User: What surface does this minibinder cover on its target, a putative sensory transduction regulator from Propionibacteriaceae?

Target: MPIFGDTDDLQGADAATLGPITARRVEAALEALEVNYGEDPDGDLVAGFEGNPCWFRVSGPDNDPIAFSFNARWKAWLAPEQLGEALAAVNEWNVSQPFPRALCVQDESGELILGADYTTDHEFGVTDQQLRNDVTIAITTAINFFEYLAERFPGAVEASEEAMRDGEQDASEASAPADADEPRTS

Starting binder: GFNSDKYYAEAVLALLRYYARTKGKKAKKLSYKFIKKLKKISNKDRETIKKLYEEFKEAYKELKKEQ

Predicted starting complex, target first:
Amino acid sequence: MPIFGDTDDLQGADAATLGPITARRVEAALEALEVNYGEDPDGDLVAGFEGNPCWFRVSGPDNDPIAFSFNARWKAWLAPEQLGEALAAVNEWNVSQPFPRALCVQDESGELILGADYTTDHEFGVTDQQLRNDVTIAITTAINFFEYLAERFPGAVEASEEAMRDGEQDASEASAPADADEPRTS
Amino acid sequence: GFNSDKYYAEAVLALLRYYARTKGKKAKKLSYKFIKKLKKISNKDRETIKKLYEEFKEAYKELKKEQ
Repeated sequence: MPIFGDTDDLQGADAATLGPITARRVEAALEALEVNYGEDPDGDLVAGFEGNPCWFRVSGPDNDPIAFSFNARWKAWLAPEQLGEALAAVNEWNVSQPFPRALCVQDESGELILGADYTTDHEFGVTDQQLRNDVTIAITTAINFFEYLAERFPGAVEASEEAMRDGEQDASEASAPADADEPRTS
Repeated sequence: GFNSDKYYAEAVLALLRYYARTKGKKAKKLSYKFIKKLKKISNKDRETIKKLYEEFKEAYKELKKEQ
């Protein structure tokens, strides 16, 4: 008997099977989307987009994963004096955009880290196609968010890269010896 | 597919910089050490960067054990 041809069946044959969300299925979605990813030291999946680190996680109560969690962090940072501007930018994004949820946190030095999160609940299962769609939305909207931040804070990326290069050079030179007085007597 | 960073070149640098800023002073020193090593690599192929990154992951795990 041919399958009755309502193309509006609730699920396609291959990619429409509901299953529990797992870290391996998130990894498979990244592979299917040809994302270059790796693992951070804690074992979480991570990829970069224009130098902005993004994590792809599963979460849930009592070690029972029920959600896909995406976490993005902007490669630049802002000075402590910019807290009001950073909070305004975060709020303006969250008011006008459905995804991702923007955030601003202050590190121990007082510098401001801007980022965004995207979380979807799959307590009752997810298809491979839905999970690939979650990952696609997370990545696409995070890239838009990073573009928004670069436009909102022009020069922040360049200033942060210059400060980082100076810090990297200073850390190396702080351990650099005064080599002139290391004679080898043999 | 997406236009993601080259996995072990730009993504590793982004991660190392994030760790240098967010994971405490000992992690900052370790992360800057590995950023310097990464910048010295002239051929940034995936296997070379992967080996460097695996070395960083092991060193970071040892750093955490000391706490």

Reply: The binder's opening loop lies near the target's Leu33, Val35 and Ile139. Its first helix crosses strands bearing the target's Pro53, Trp55 and Arg73, its second meets the target helix around Glu168, and its third flanks the target's Pro41 loop. All structures and outcomes here are computed, with mutants judged on predicted interfaces rather than measured affinities. Each is compared with the incumbent, the best design so far.

User: How does Y7L+A14L fare?

Reply: It ranks worse. In the starting binder, Tyr7 rests against the target's Asn36 and Ala14 against its Gly51. The mutant cannot be placed reliably, so its contacts are unknown. Leucine may crowd a spot that suits alanine, but losing the tyrosine could also matter.

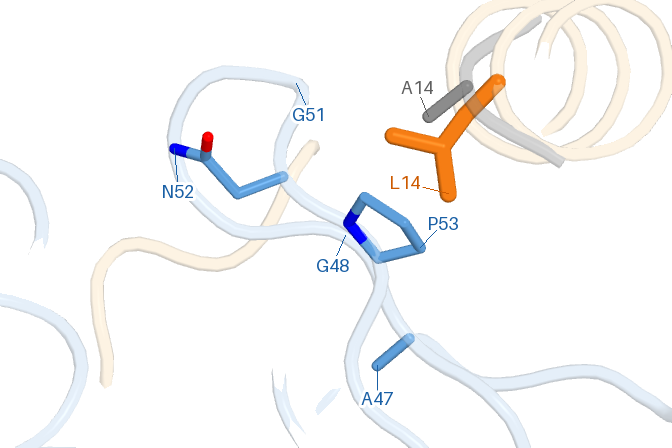
A14L near the target's Gly48, Gly51 and Pro53, with the old side chain gray, the new one orange and target residues blue. In every panel, a dashed line is a polar contact in that particular model; some don't hold up in repeat predictions, and the text doesn't count them.

User: What about N3K+A11I?

Reply: The modelled interaction gets stronger, making this the incumbent. Binder position 3 only grazes the target's Phe49 with either side chain. In the first helix, Ala11 hardly reaches the target's Gly48, whereas isoleucine settles against its Asn36. The larger branched group plausibly fills spare room, though neither change is tested alone.

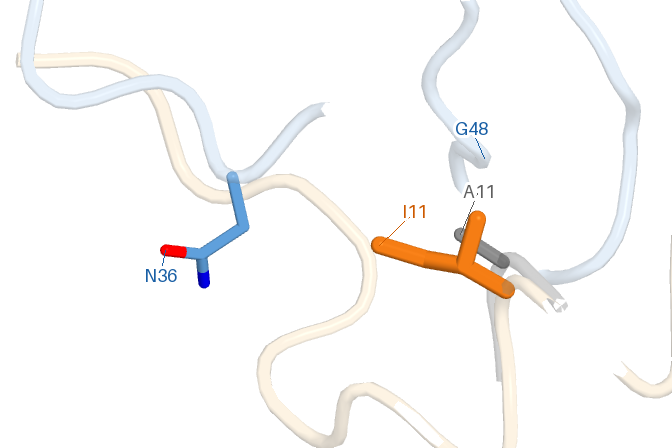
A11I beside the target's Asn36 and Gly48.

User: What does R21H+F56M do?

Reply: The ranking is about level, so the incumbent stays. The binder's Arg21 leans on the target's Trp77 and forms salt bridges with Asp107 and Glu111. Histidine keeps the tryptophan contact, hydrogen-bonds to those acids and reaches the target's Ile113, perhaps a fair exchange. Binder position 56 skims the target's Pro41 either way, and the binder moves somewhat.

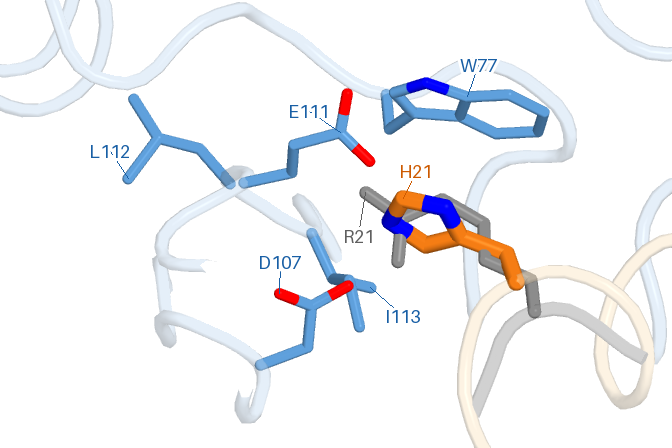
R21H among the target's Trp77, Asp107, Glu111 and Ile113.

User: And F2Q+R17F+I35K?

Reply: Predicted affinity decreases. The binder's Phe2 nestles among the target's Leu33, Val35, Thr136 and Ile139, a largely hydrophobic patch that polar glutamine abandons as the binder repositions. Phe17 keeps arginine's contact with the target's Met164 but loses the salt bridge to Glu168, while the binder's new Lys35 forms one. That trade makes position 2 a reasonable suspect, without isolating it.

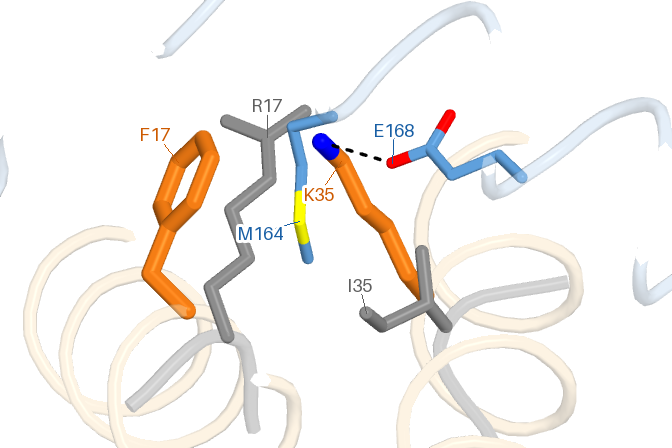
R17F and I35K near the target's Met164 and Glu168.

User: How does F2D+E66T compare?

Reply: It comes out behind in the prediction. Aspartate also leaves the patch that held the binder's Phe2, and the binding arrangement alters. Binder position 66, near the chain's end, has no lasting target contact before or after. The likelier cost is replacing a hydrophobic ring with a charge.

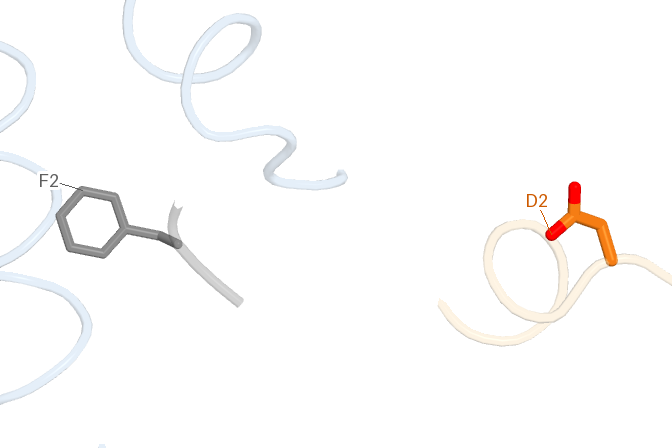
F2D, with the old binder laid onto the new pose and no target residue close enough to draw.

User: What happens with L52F+E55K?

Reply: This mutant ranks better and becomes the incumbent. Neither third-helix position engages the target consistently, in either form. Elsewhere, the binder's Ile11 gains the target's Tyr37 and its Leu15 gains Asp40, but those contacts also appear in mutants that do not improve. The contacts leave this gain unexplained.

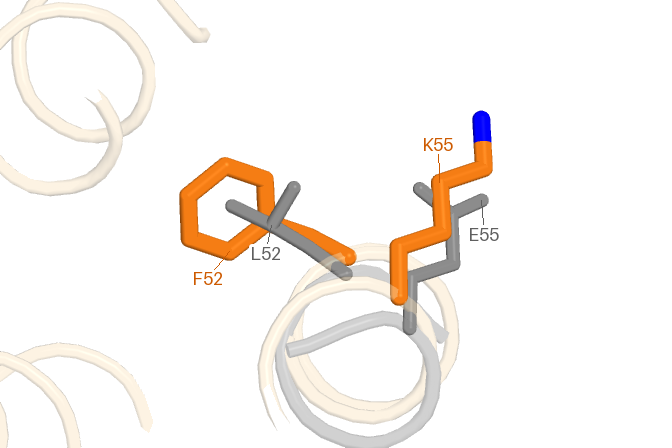
E55K and L52F, with no target residue near enough to be shown.

User: What is the effect of Y32L?

Reply: It is predicted to boost binding and is carried forward. In the binder's second helix, Tyr32 lies against the target's Met164, Gly167 and Glu168. Leucine keeps these neighbours and adds Ala171. The gain belongs to this single change, possibly because a smaller side chain fits the target helix more comfortably than a ring.

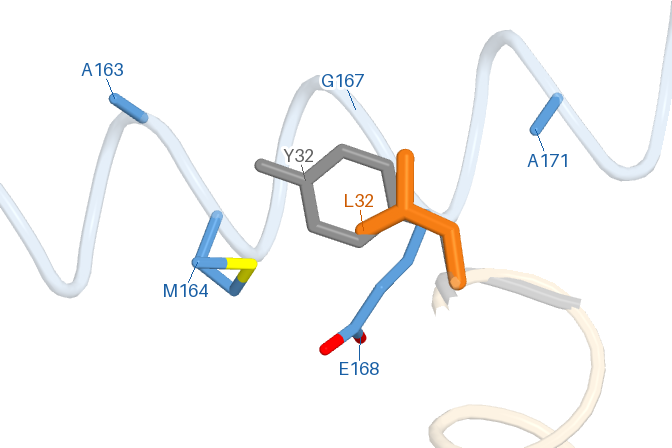
Y32L against the target's Met164, Gly167, Glu168 and Ala171.

User: Where does F2Q+K39L+F56D land?

Reply: Far behind in the prediction. It removes the binder's Phe2 from its hydrophobic patch, deletes the salt bridge from the binder's Lys39 to the target's Glu168, and puts a charge where Phe56 brushes the target's Pro41. No dependable arrangement emerges, and the blame cannot be divided among the changes.

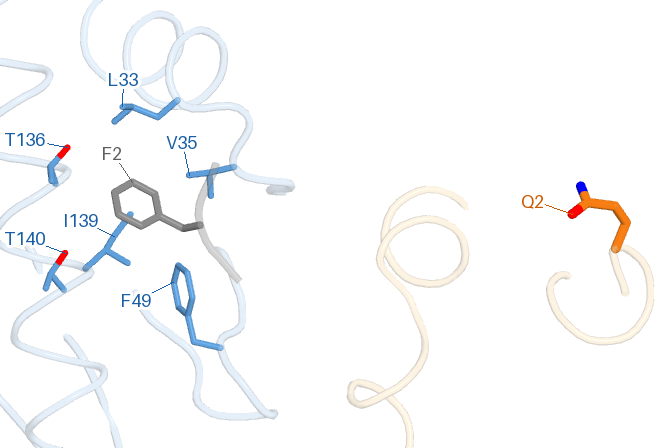
F2Q near the target's Leu33, Val35, Thr136 and Ile139, with the mutant laid onto the earlier design's pose.

User: And L15D+R21S+K29I?

Reply: The modelled interaction gets much weaker. The binder's Leu15 sits against the target's Asp40, Val46 and Trp55, its Arg21 meets the target's Trp77, and its Lys29 has no regular partner. The mutant's placement is too uncertain to read. Aspartate at 15 would bring a negative charge beside an acid and hydrophobic groups, and serine at 21 may be too short; either could hurt.

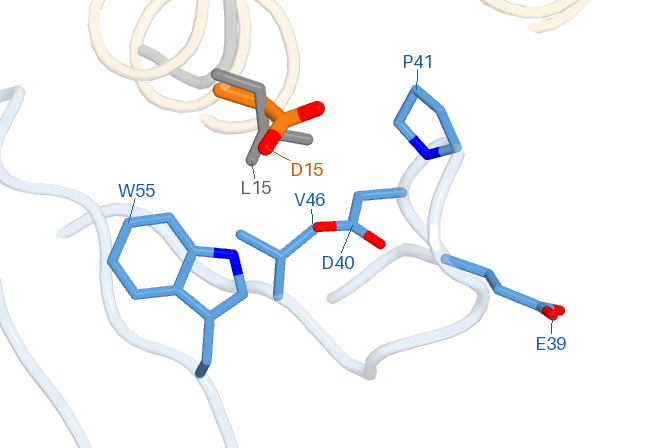
L15D near the target's Asp40, Val46 and Trp55.

User: What comes of Y8L+I11T?

Reply: It ranks far worse. The binder's Tyr8 lightly borders the target from Asn36 to Glu39, while leucine there makes no lasting contact. Binder position 11 moves from the target's Asn36 and Tyr37 to Gly48 and Pro53, and the repositioned binder's Phe2 loses the target's Leu33 and Thr136. Smaller, more polar threonine may hold the first helix less well, though the changes are not separated.

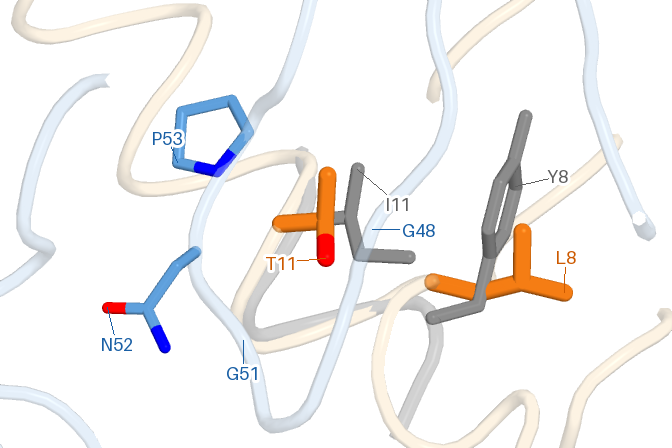
I11T and Y8L near the target's Gly48, Gly51 and Pro53, with the old binder laid onto the new pose.

User: How about Y8L+Y53L+K64M?

Reply: Predicted affinity increases, and this becomes the incumbent. The binder's Leu8 only skirts the target's Asn36 to Gly38. Leu53 gives up tyrosine's hydrogen bond to the target's Glu39 backbone, and Met64 loses lysine's salt bridge to Asp42. In return, the binder's Phe56 settles on the target's Pro41, and its Lys57 pairs with Glu39 and touches Asp40, so the third helix may seat better. Y8L's presence here also points toward I11T as the previous mutant's problem.

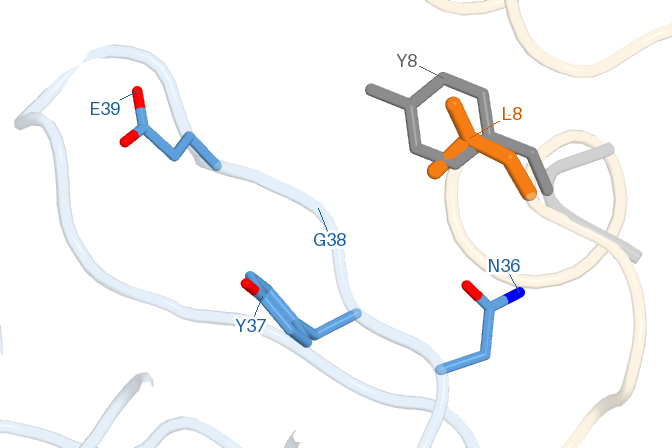
Y8L alongside the target's Asn36, Tyr37, Gly38 and Glu39.

User: What does K36R do?

Reply: The prediction is essentially unchanged, and lysine stays. The binder's Lys36 hydrogen-bonds to the target's Ser172. Arginine instead bonds to the backbone of the target's Gly167, Glu168 and Asp170 and lies against Ala171. A richer set of contacts need not mean a better design.

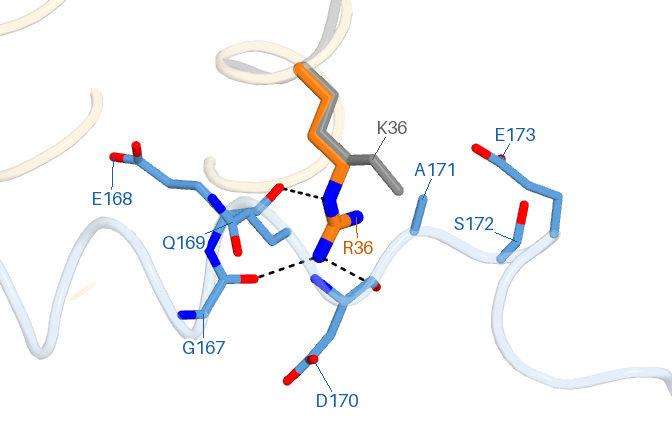
K36R by the target's Gly167, Glu168, Asp170, Ala171 and Ser172.

User: And the reversal, L8Y?

Reply: It is predicted to diminish binding greatly. Where the binder's Leu8 makes light contact, tyrosine presses against the target's Gly38. The binder's Ser4 and Asp5 regain hydrogen bonds to the target's Asn36, but its Arg46 loses one, and its Lys57 leaves Asp40. The ring may obstruct the third helix's new seating. Earlier incumbents carry Tyr8, so leucine's advantage could depend on the accompanying changes.

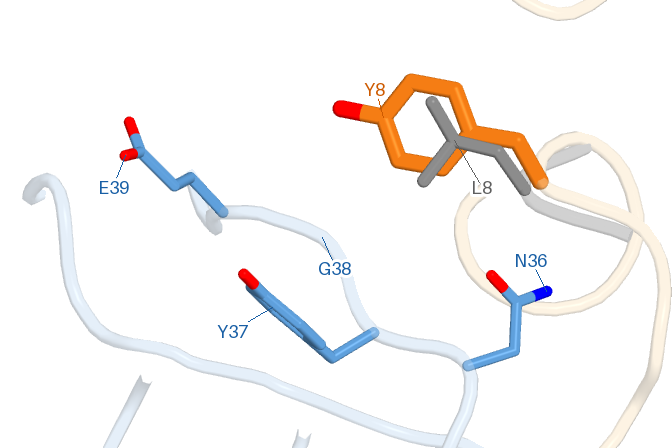
L8Y next to the target's stretch from Asn36 to Glu39.

User: How does L32M rank?

Reply: About even with the incumbent, which is retained. In this background the binder's Leu32 touches the target's Glu168, and methionine reaches Gly167 as well. Both are nonpolar and similar in size, which may make them interchangeable here.

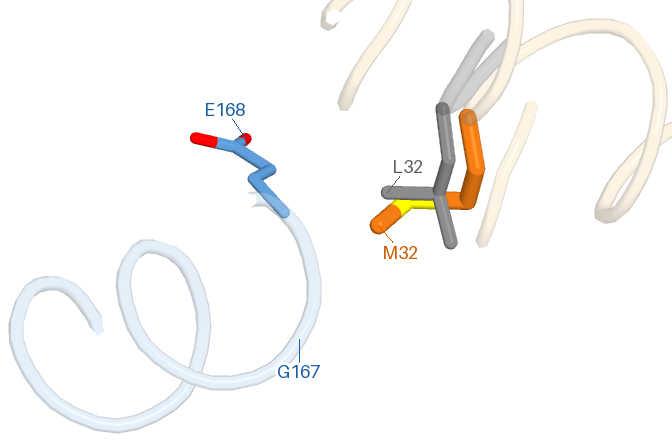
L32M beside the target's Gly167 and Glu168.

User: What about Y18A?

Reply: The modelled interaction gets weaker. In the first helix, the binder's Tyr18 spans the target's Pro53, Trp55 and Arg73, whereas alanine reaches only Trp55. The binder's Arg17 also loses its salt bridge to the target's Glu168, and its Arg46 no longer bonds to Asn36. A broad ring probably suits this surface by covering area that a methyl group cannot.

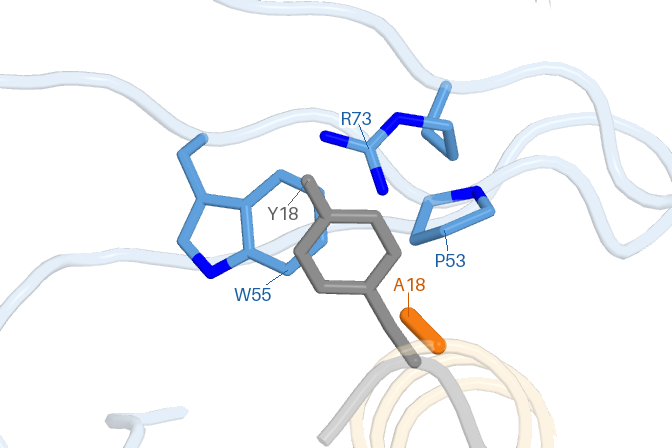
Y18A facing the target's Pro53, Trp55 and Arg73.

User: What is the outcome for L32T+R46K?

Reply: Predicted affinity holds roughly steady, and neither change is kept. The binder's Thr32 loses leucine's contact with the target's Glu168 and just brushes Gly167. Its Lys46 drops arginine's hydrogen bonds to the target's Asn36 and Tyr37 backbone. These contacts seem dispensable, perhaps partly offset by the binder's Lys39 drawing against the target's Glu168.

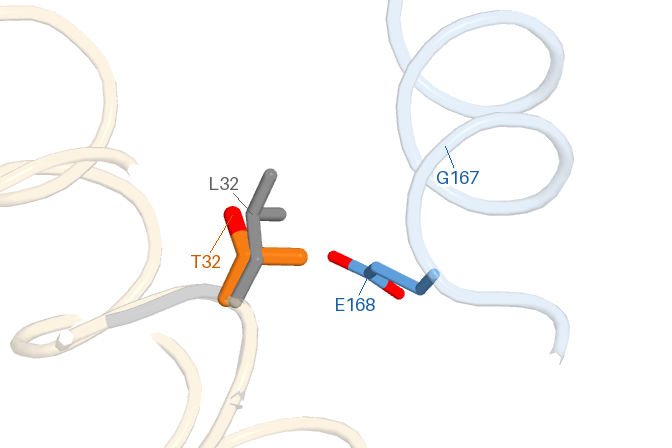
L32T near the target's Gly167 and Glu168.

User: And K61H?

Reply: It ranks about the same, leaving the incumbent in place. At this third-helix position, lysine and histidine both touch the target's Pro41 and hydrogen-bond to its backbone, so a hydrogen-bond donor may suffice. The binder's Lys57 loses its salt bridge to the target's Glu39 without evident cost.

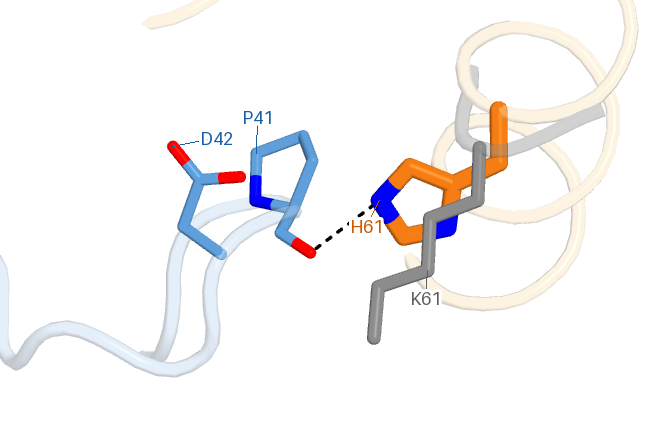
K61H beside the target's Pro41 and Asp42.

User: Which design is best overall?

Reply: The one carrying N3K+Y8L+A11I+Y32L+L52F+Y53L+E55K+K64M. It ranks far better than the start, and its interface is predicted with confidence.

Final binder: GFKSDKYLAEIVLALLRYYARTKGKKAKKLSLKFIKKLKKISNKDRETIKKFLEKFKEAYKELMKEQ

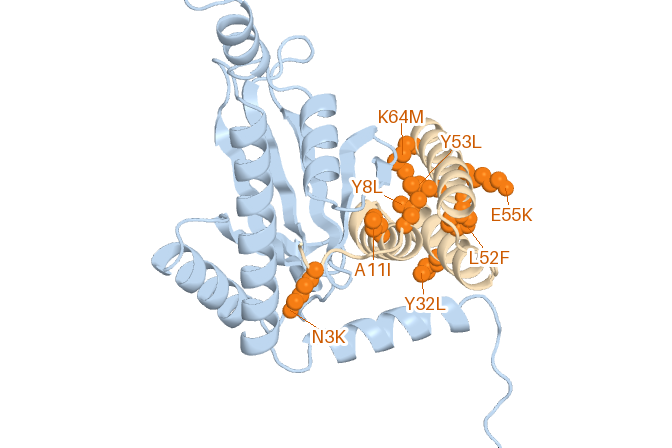
The whole final complex, with the target pale blue, the binder pale orange and side chains that differ from the start as orange spheres.

User: What does this target want from a binder?

Reply: The predictions favor a hydrophobic ring at binder position 2 for the target's Leu33, Val35 and Ile139, and a broad ring at 18 over its Pro53, Trp55 and Arg73. Along the first helix they favor leucine at 8, isoleucine at 11 and leucine at 15. Single changes support positions 8 and 18, while the case for 2, 11 and 15 rests on combinations.

At binder position 32, leucine beats tyrosine, and methionine or threonine appears to do about as well as leucine. The binder's Arg17 and Lys39 complement the target's Glu168, and its Arg21 meets the target's Asp107 and Glu111, although histidine seems tolerated there. The third helix surrounds the target's Pro41 with Phe56, Lys57, Tyr60 and Lys61, and binder positions 36, 46 and 61 accept the related side chains tried.

The predictions argue against polar or acidic replacements at binder positions 2, 11 and 15, trimming Tyr18 to alanine, restoring Tyr8 in the final design and, more tentatively, combining leucines at 7 and 14.